# Side-chain changes in a nanobody directed at a DUF86 protein

The nanobody covered a largely helical surface of a DUF86 domain-containing protein from an unclassified Zunongwangia, where exposed isoleucines lay among charged side chains. All structures described here, and all gains, losses and ties in affinity, were computed rather than measured.

Target sequence: MKNSLGYIQDMLEHISYIKDFLFDVSEEELSKNKEKEFAIIRSFEVIGEAGKKVDKHLKLKYPGIPWRKMAGFRDILIHDYDRVITEILWITATKELPPLKAQLLQIIEDES

Starting nanobody: EVQLVESGGGLVQAGGSLRLSCVASGIIDDSDYLAWYRQPPGNERDWVATIFYDVIRYADSVKGRFTVSRDNAKNTLYLQMNSLEPEDTATYYCWDKYESIWGQGTLVTVSS

This is the structural model for those sequences.
């Protein structure tokens, strides 16, 4: 049975995967690589699913983390895939994940 | 809980213009995944436009006539509708894709 810190570690692992998938990759290059796109989508789904499983009390302690937005993005990927485009994946990965990573690392430091 | 309230609908002659507003009860910013939908009388809701950061997309039927914009200081999403046609007659809804929340709608009637 995994606890909330275990779920946060899963989120961090998949953020790292997305960073690796995008290493030295332009947005234009990503748009031409469906395998990378699908891999990134899968990692976002794991990030959102793991985030949903984090305890409510811990989420309330860290309200600056966009818990609901990450879960919402996962739901969009599952239920509305045909409207998700490379630009949206790119912006989410490049604008949202770096501050999220820093905040999740702080949780691990604070709570362990 | 976030609430969305649309306004600015009304009766307008074909060729005319209207600007719709969607005011959010909570803070919105560039990271919010917001959309406009419309429901013509007796039909299902149809997607109109989406805004997320600088990525703006439009349905083919409204491209060049409708413009989405956002004023984060006022927590307001706008839809500028120009060159209106009778087939644009519908109830227009604001949608927050991450929260899965609809507004109440504002009716636009375009007379010939």
């Amino acid at each position: 049975m995994k606890n909330s810190l275990g779920y946060i570690q899963d989120m961090l692992e998949h953020i790292s995967y997305i960073k690796d998938f995008l290493f030295d990759v332009s947005e234009e290059e990503l748009s031409k690589n469906k395998e990378k796109e699908f891999a990134i989508i899968r990692s976002f789904e794991v990030i959102g699913e793991a985030g949903k499983k984090v305890d409510k009390h811990l989420k309330l302690k860290y309200p600056g983390i966009p818990w609901r937005k990450m879960a919402g993005f996962r739901d969009i990927l599952i239920h509305d895939y045909d409207r998700v485009i490379t630009e949206i994946l790119w912006i989410t990965a490049t604008k949202e994940l770096p501050p999220l990573k820093a905040q999740l690392l702080q949780i691990i430091e604070d709570e362990s | 809980e976030v609430q969305l309230v649309e306004s600015g609908g009304g009766l307008v002659q074909a060729g005319g213009s209207l600007r719709l507003s969607c005011v959010a009860s909570g803070i919105i910013d560039d990271s919010d995944y917001l959309a406009w939908y419309r429901q013509p009388p007796g039909n299902e809701r149809d997607w109109v436009a989406t805004i997320f950061y600088d990525v703006i997309r439009y349905a083919d039927s409204v491209k060049g006539r409708f413009t989405v914009s956002r004023d984060n200081a006022k927590n307001t999403l706008y839809l500028q509708m120009n060159s209106l046609e009778p087939e644009d007659t519908a109830t227009y809804y604001c949608w927050d894709k991450y929260e899965s929340i609809w507004g109440q709608g504002t009716l636009v009637t375009v007379s010939s």

Residues are numbered sequentially along each chain, not by an antibody scheme. Initially, the binder's CDR1 loop met target Lys69, Ile76 and Ile88, CDR2 lay along target residues Ile85 to Glu96, and CDR3 reached from target Arg68 to Asp80. Each round was built on, and compared with, the best design so far, called the template.

## Round 1: D29L+Y53W

D29L+Y53W was expected to reduce affinity. Binder Asp29 had formed a salt bridge with target Lys69, while Tyr53 in CDR2 had rested against target Ile91, Lys95 and Glu96, hydrogen-bonding to the last. The variant could not be placed reliably, and neither change could be blamed individually.

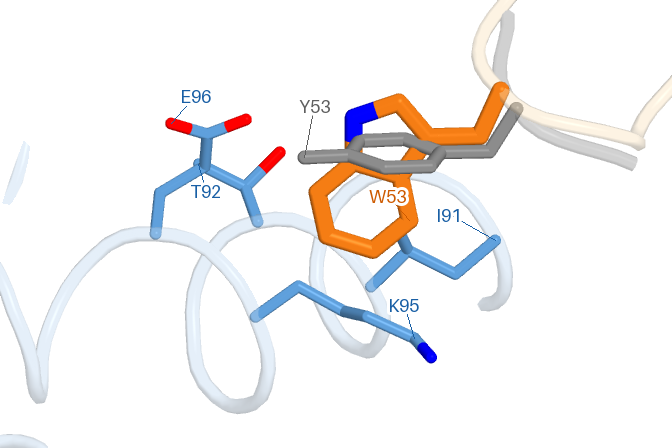
Y53W is overlaid on the template's pose near target Ile91, Lys95 and Glu96, with the old side chain gray, the new one orange and target residues blue. Only one of the repeated predictions is pictured each time, with dashes for its possible hydrogen bonds; some don't hold up in repeat predictions, and the text doesn't count them.

## Round 2: Y53Q

Y53Q lowered predicted affinity. No dependable binding orientation emerged. Glutamine can form hydrogen bonds but has no ring, which suggested that the tyrosine's broad contact with target Ile91 and Lys95 mattered.

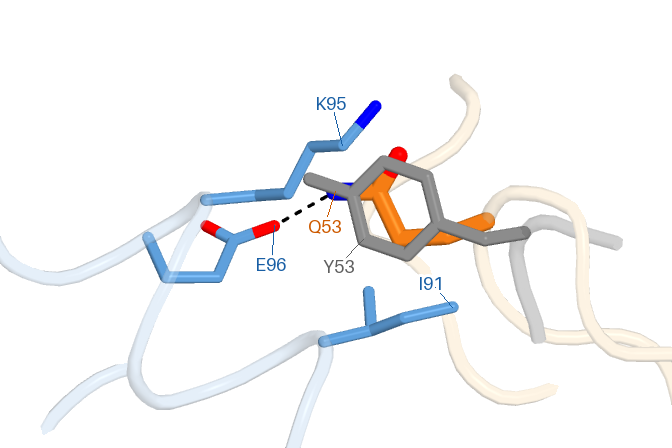
Y53Q is shown beside target Ile91, Lys95 and Glu96.

## Round 3: S31F+D32A+Y53E

Affinity was expected to fall with S31F+D32A+Y53E. The binder's placement became uncertain. The changes removed the CDR1 groups that held target Lys69, the hydrogen-bonding Ser31 and salt-bridging Asp32, and may have brought an acid too near target Glu96.

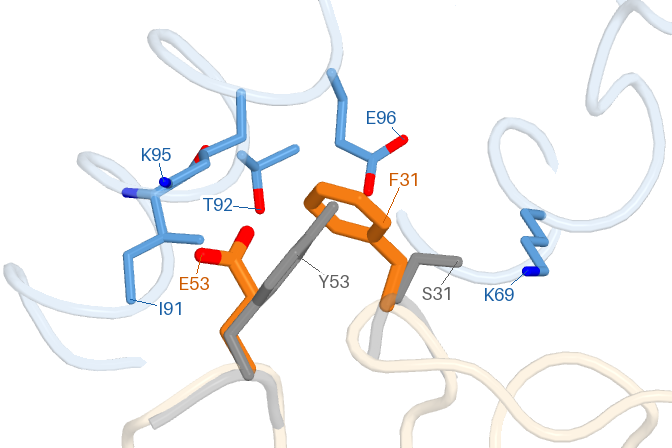
Y53E and S31F are overlaid on the template's pose near target Lys69, Lys95 and Glu96.

## Round 4: S31K

S31K was expected to reduce affinity. The model found no convincing arrangement of the complex. A long, positive side chain probably made a poorer neighbor for target Lys69 than the small hydroxyl it replaced.

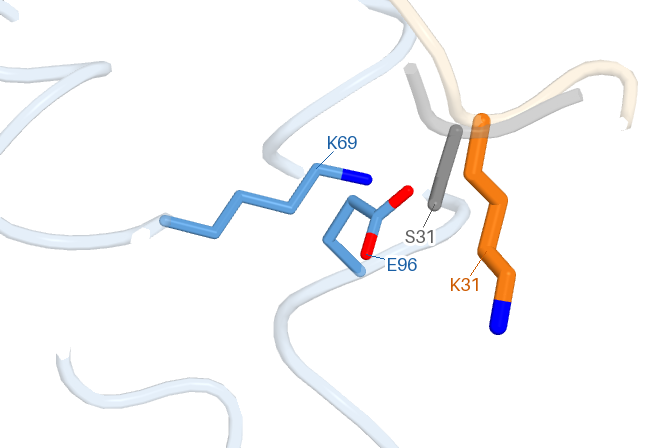
S31K appears with target Lys69 and Glu96.

## Round 5: Y98L

Y98L, in CDR3, was expected to enhance affinity and gave a new template. Leucine touched target Lys69, Gly72, Phe73 and Ile76, as tyrosine had, and binder Val55 gained contact with target Ile88. The smaller hydrophobic side chain may have let the binder settle more closely.

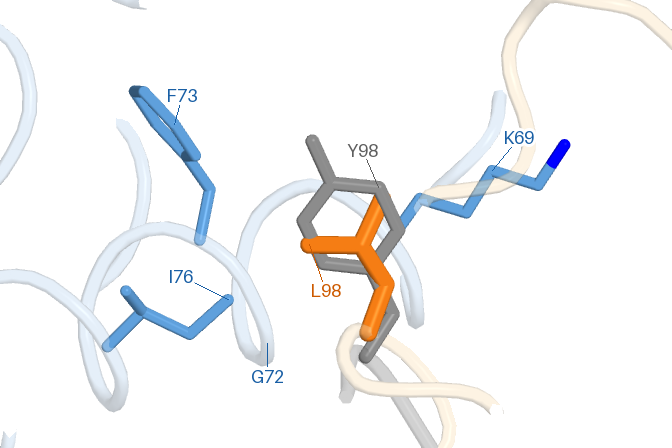
Y98L is shown against target Lys69, Gly72, Phe73 and Ile76.

## Round 6: F52L+Y53I

A large loss of affinity was predicted for F52L+Y53I. Binder Phe52 had covered target Ile88 and Ile91, next to the patch held by binder Tyr53. Without these two rings the pose was unresolved, so hydrophobicity alone seemed insufficient in this part of CDR2.

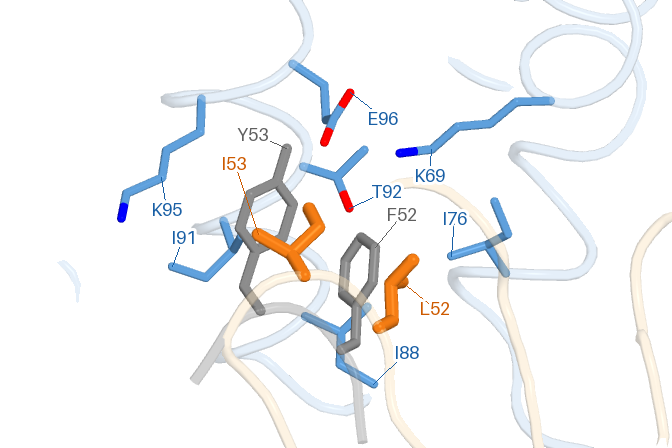
F52L and Y53I appear with target Ile88, Ile91, Lys95 and Glu96.

## Round 7: E99M

E99M was expected to enhance affinity and was carried forward. Glu99 in CDR3 had lain against target Arg68 and formed a salt bridge with it. Methionine kept the packing and made a backbone hydrogen bond instead, while binder Leu98 lost contact with target Gly72. An exposed ion pair may have been worth less than nonpolar contact along the arginine.

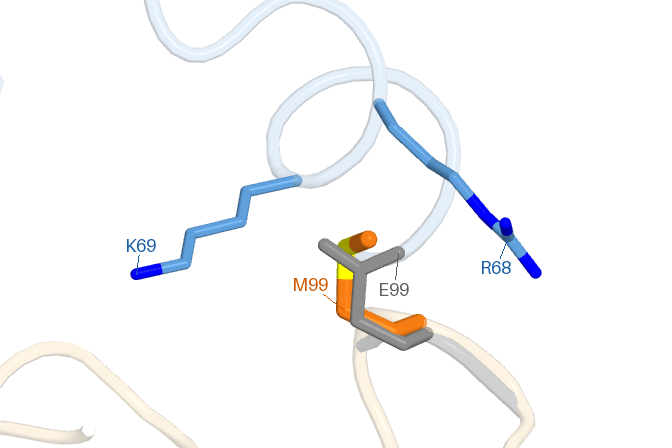
E99M is shown beside target Arg68 and Lys69.

## Round 8: L98K

L98K was expected to reduce affinity sharply. The binder shifted: where leucine had touched target Lys69 and Phe73, lysine met target Ile76 and made a backbone hydrogen bond to target His79. Binder Ser31 and Asp32 lost their polar links to target Lys69, and binder Tyr33 traded target Ile76 for Val84 and Glu87. A positive charge apparently did not suit the leucine's site.

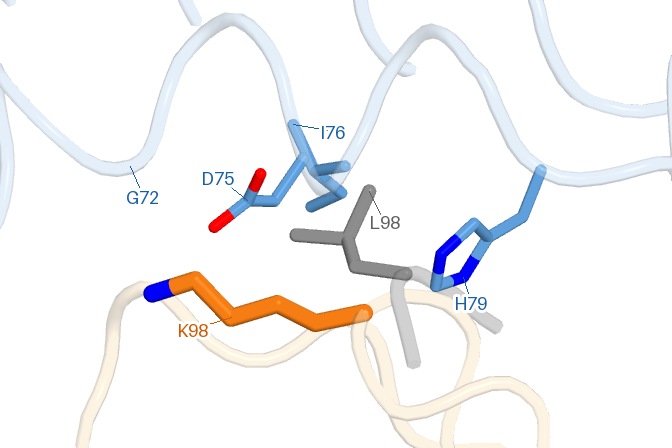
L98K is shown near target Ile76 and His79, with the previous binder laid onto the new pose.

## Round 9: D29K

D29K left predicted affinity about the same and was not retained. In this template, binder Asp29 only grazed target Lys69, and lysine found no steady partner, consistent with a peripheral position. Target Lys69 lost its hydrogen bond to binder Ser31 but gained contact with binder Met99.

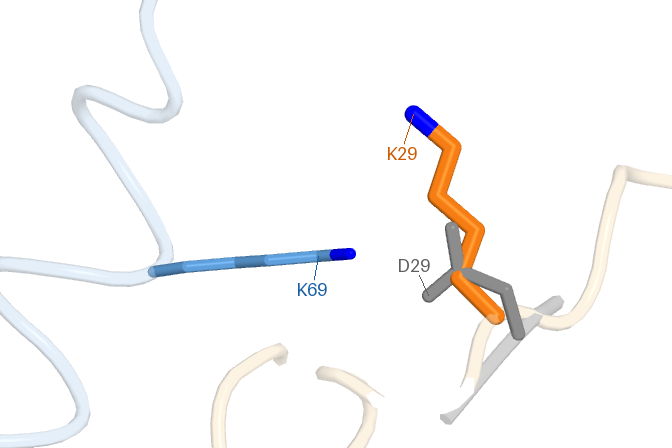
D29K appears with target Lys69.

## Round 10: F52Y

Enhanced affinity was expected from F52Y, which entered the template. The ring stayed on target Ile88 and Ile91, and the new tyrosine hydrogen-bonded to target Thr92. Binder Arg57 also gained a hydrogen bond to the backbone of target Arg83. The benefit plausibly came from adding polar contacts without sacrificing packing.

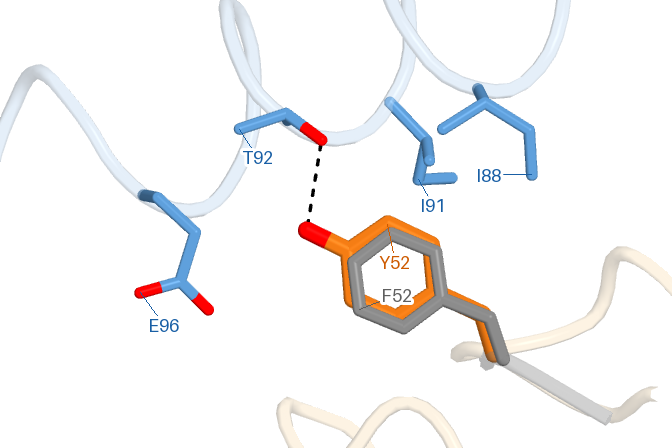
F52Y is shown against target Ile88, Ile91 and Thr92.

## Round 11: Y33F+R57E+K97L

Y33F+R57E+K97L was expected to enhance affinity, and all three changes were kept. In CDR1, Phe33 retained target Ile76 and Ile88 and added Arg83. In CDR2, Glu57 stayed on target Ile85 without the arginine's hydrogen bond. In CDR3, Leu97 lay against target Ile76 and Arg83, giving up the lysine's salt bridge to target Asp80, which now bonded to framework Tyr37. A more hydrophobic center may have helped, although no change was tested alone.

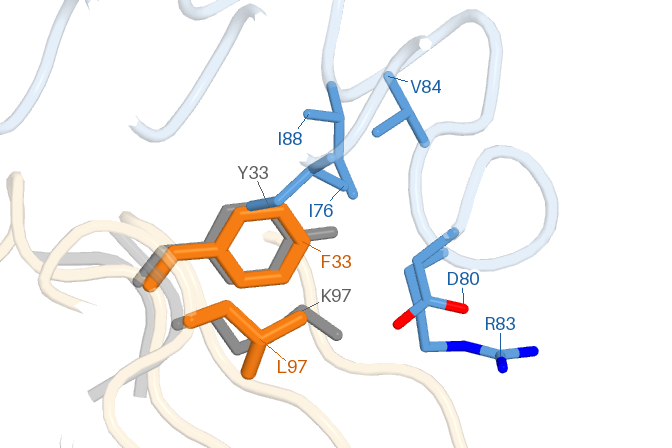
Y33F and K97L appear with target Ile76, Asp80, Arg83 and Ile88.

## Round 12: F33L+D54S

Predicted affinity rose with F33L+D54S, and the pair joined the template. Binder Leu33 lost most of the phenylalanine's packing and only brushed target Ile88. Binder Val55 and Leu98 also parted from target Ile88 and Ile76, respectively. However, Asp54 in CDR2 had sat near target Glu87, a like charge, whereas serine was neutral and lightly touched target Ile91. Relief of that repulsion may have outweighed the lost contacts, but the two changes were not separated.

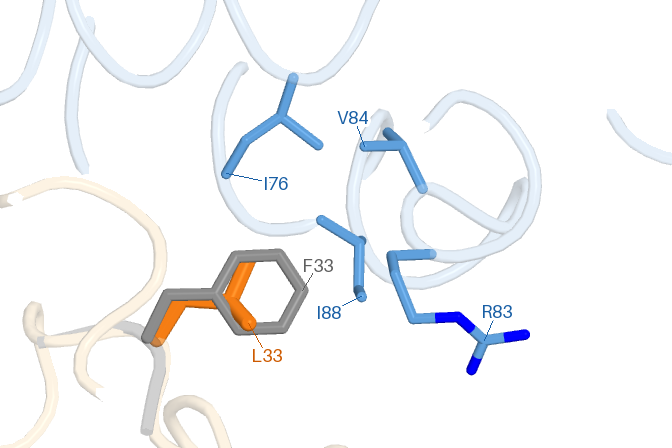
F33L is shown near target Ile76, Arg83 and Ile88.

## Round 13: D29E

D29E was expected to have little effect on affinity, so the template stood. Both acids formed a salt bridge with target Lys69, and the extra length seemed to offer nothing.

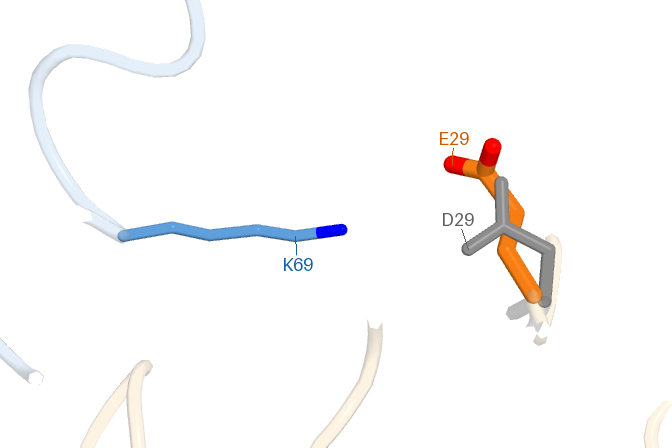
D29E is shown beside target Lys69.

## Round 14: D29N+S31R+Y52F

D29N+S31R+Y52F was expected to reduce affinity greatly. Binder Asn29 and Arg31 gave up the salt bridge and hydrogen bond to target Lys69, the arginine lying against target Glu96 instead. Binder Phe52 kept target Ile88 but lost Ile91 and Thr92, and binder Leu97 left target Ile76. Any of these losses could have contributed.

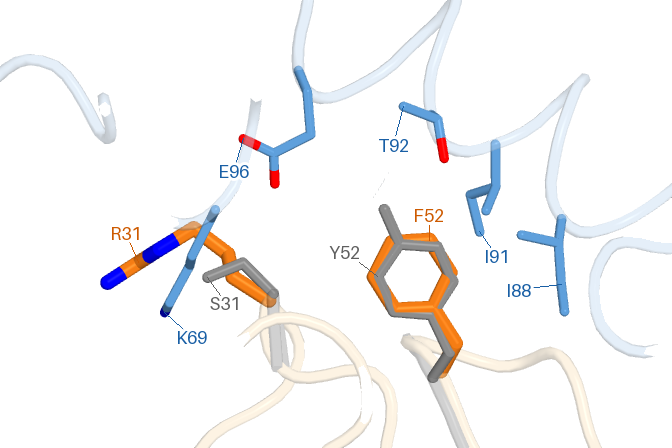
Y52F and S31R appear with target Lys69, Ile88, Thr92 and Glu96.

## Round 15: S31L

Computed affinity dropped steeply with S31L. Leucine could not reproduce the serine's hydrogen bond to target Lys69, and the complex had no well-defined geometry. Together with S31K, this suggested a need for a small polar residue here.

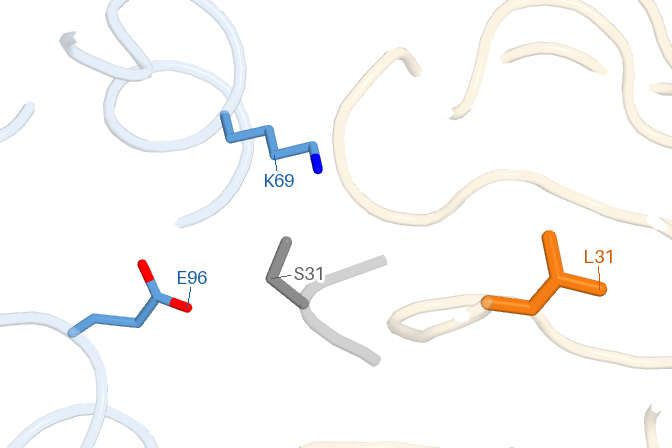
S31L is overlaid on the template's pose near target Lys69 and Glu96.

## Round 16: D32N

D32N was predicted to be roughly neutral for affinity and was set aside. The salt bridge to target Lys69 faded to a marginal contact, implying that this charge was dispensable. Binder Met99 gained packing with target Lys69, while binder Tyr52 lost its packing with target Thr92.

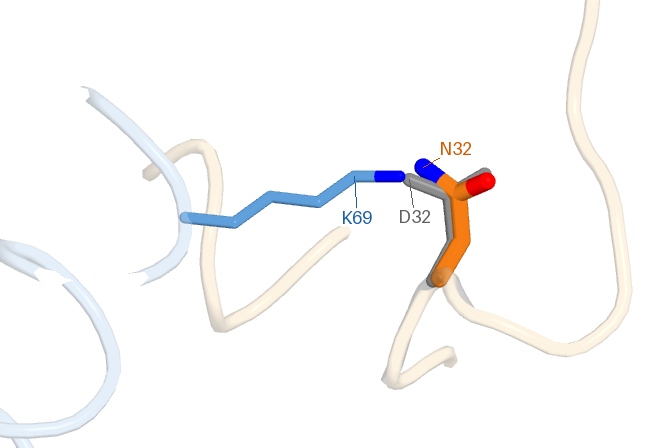
D32N appears beside target Lys69.

## Round 17: Y52V

Y52V was expected to reduce affinity markedly. The binder could no longer be positioned with confidence. Valine lacked the hydroxyl that had bonded to target Thr92 and was probably too short to span target Ile88 and Ile91.

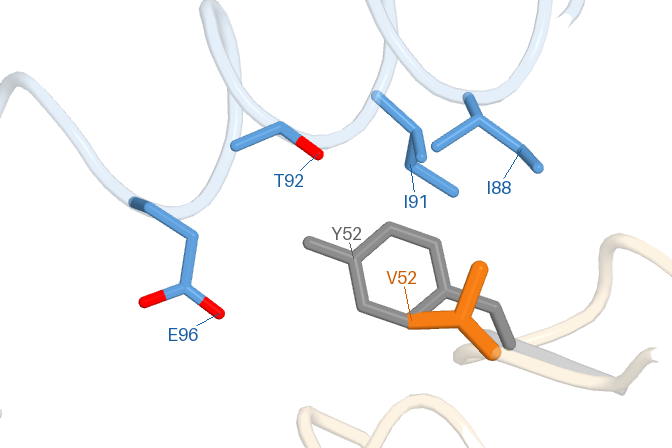
Y52V is shown with target Ile88, Ile91 and Thr92.

## Round 18: L98Y

Much lower affinity was expected from the reversion L98Y. Both side chains touched target Lys69 and Phe73, so local contacts did not explain the loss, although binder Glu57 came close to the similarly charged target Glu87. The result agreed with the preference for leucine in round 5.

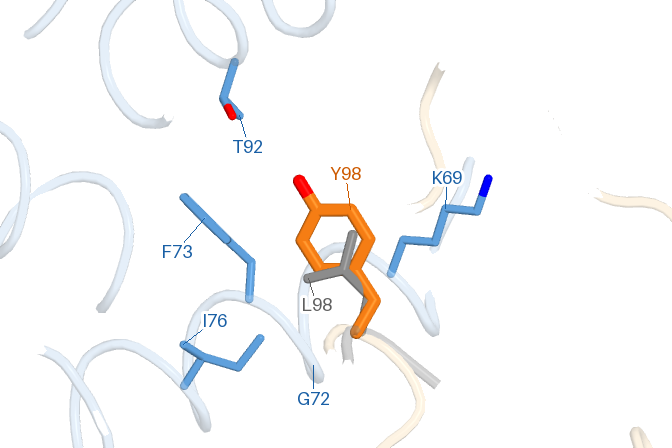
L98Y is shown against target Lys69, Gly72, Phe73 and Ile76.

## The final design

The best design was the template from round 12, whose predicted affinity was far higher than that of the start. It carried Y33L+F52Y+D54S+R57E+K97L+Y98L+E99M, and its interface was modelled with confidence.

Final nanobody: EVQLVESGGGLVQAGGSLRLSCVASGIIDDSDLLAWYRQPPGNERDWVATIYYSVIEYADSVKGRFTVSRDNAKNTLYLQMNSLEPEDTATYYCWDLLMSIWGQGTLVTVSS

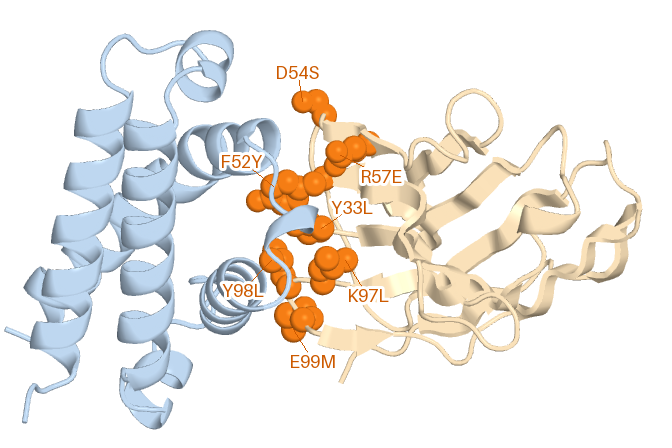
The final complex is shown with the target pale blue, the binder pale orange and side chains that differ from the start as orange spheres.

## What the target wanted from a binder

The predictions favored two tyrosines in CDR2, each combining ring packing with a hydrogen bond: Tyr52 on target Ile88, Ile91 and Thr92, and Tyr53 on target Ile91, Lys95 and Glu96. In CDR3 they favored nonaromatic hydrophobic residues, with Leu98 against target Lys69 and Phe73 and Met99 along target Arg68. In CDR1 they favored the small, polar Ser31 beside target Lys69, whereas the negative charges of binder Asp29 and Asp32 could each be spared. Binder Leu33, Ser54, Glu57 and Leu97 belonged to favorable combinations, but their individual value remained unknown.

The predictions argued against bulky residues at binder position 31, against removing the rings at 52 or 53, and against lysine or tyrosine at 98. More tentatively, they disfavored bringing an acidic side chain close to target Glu87.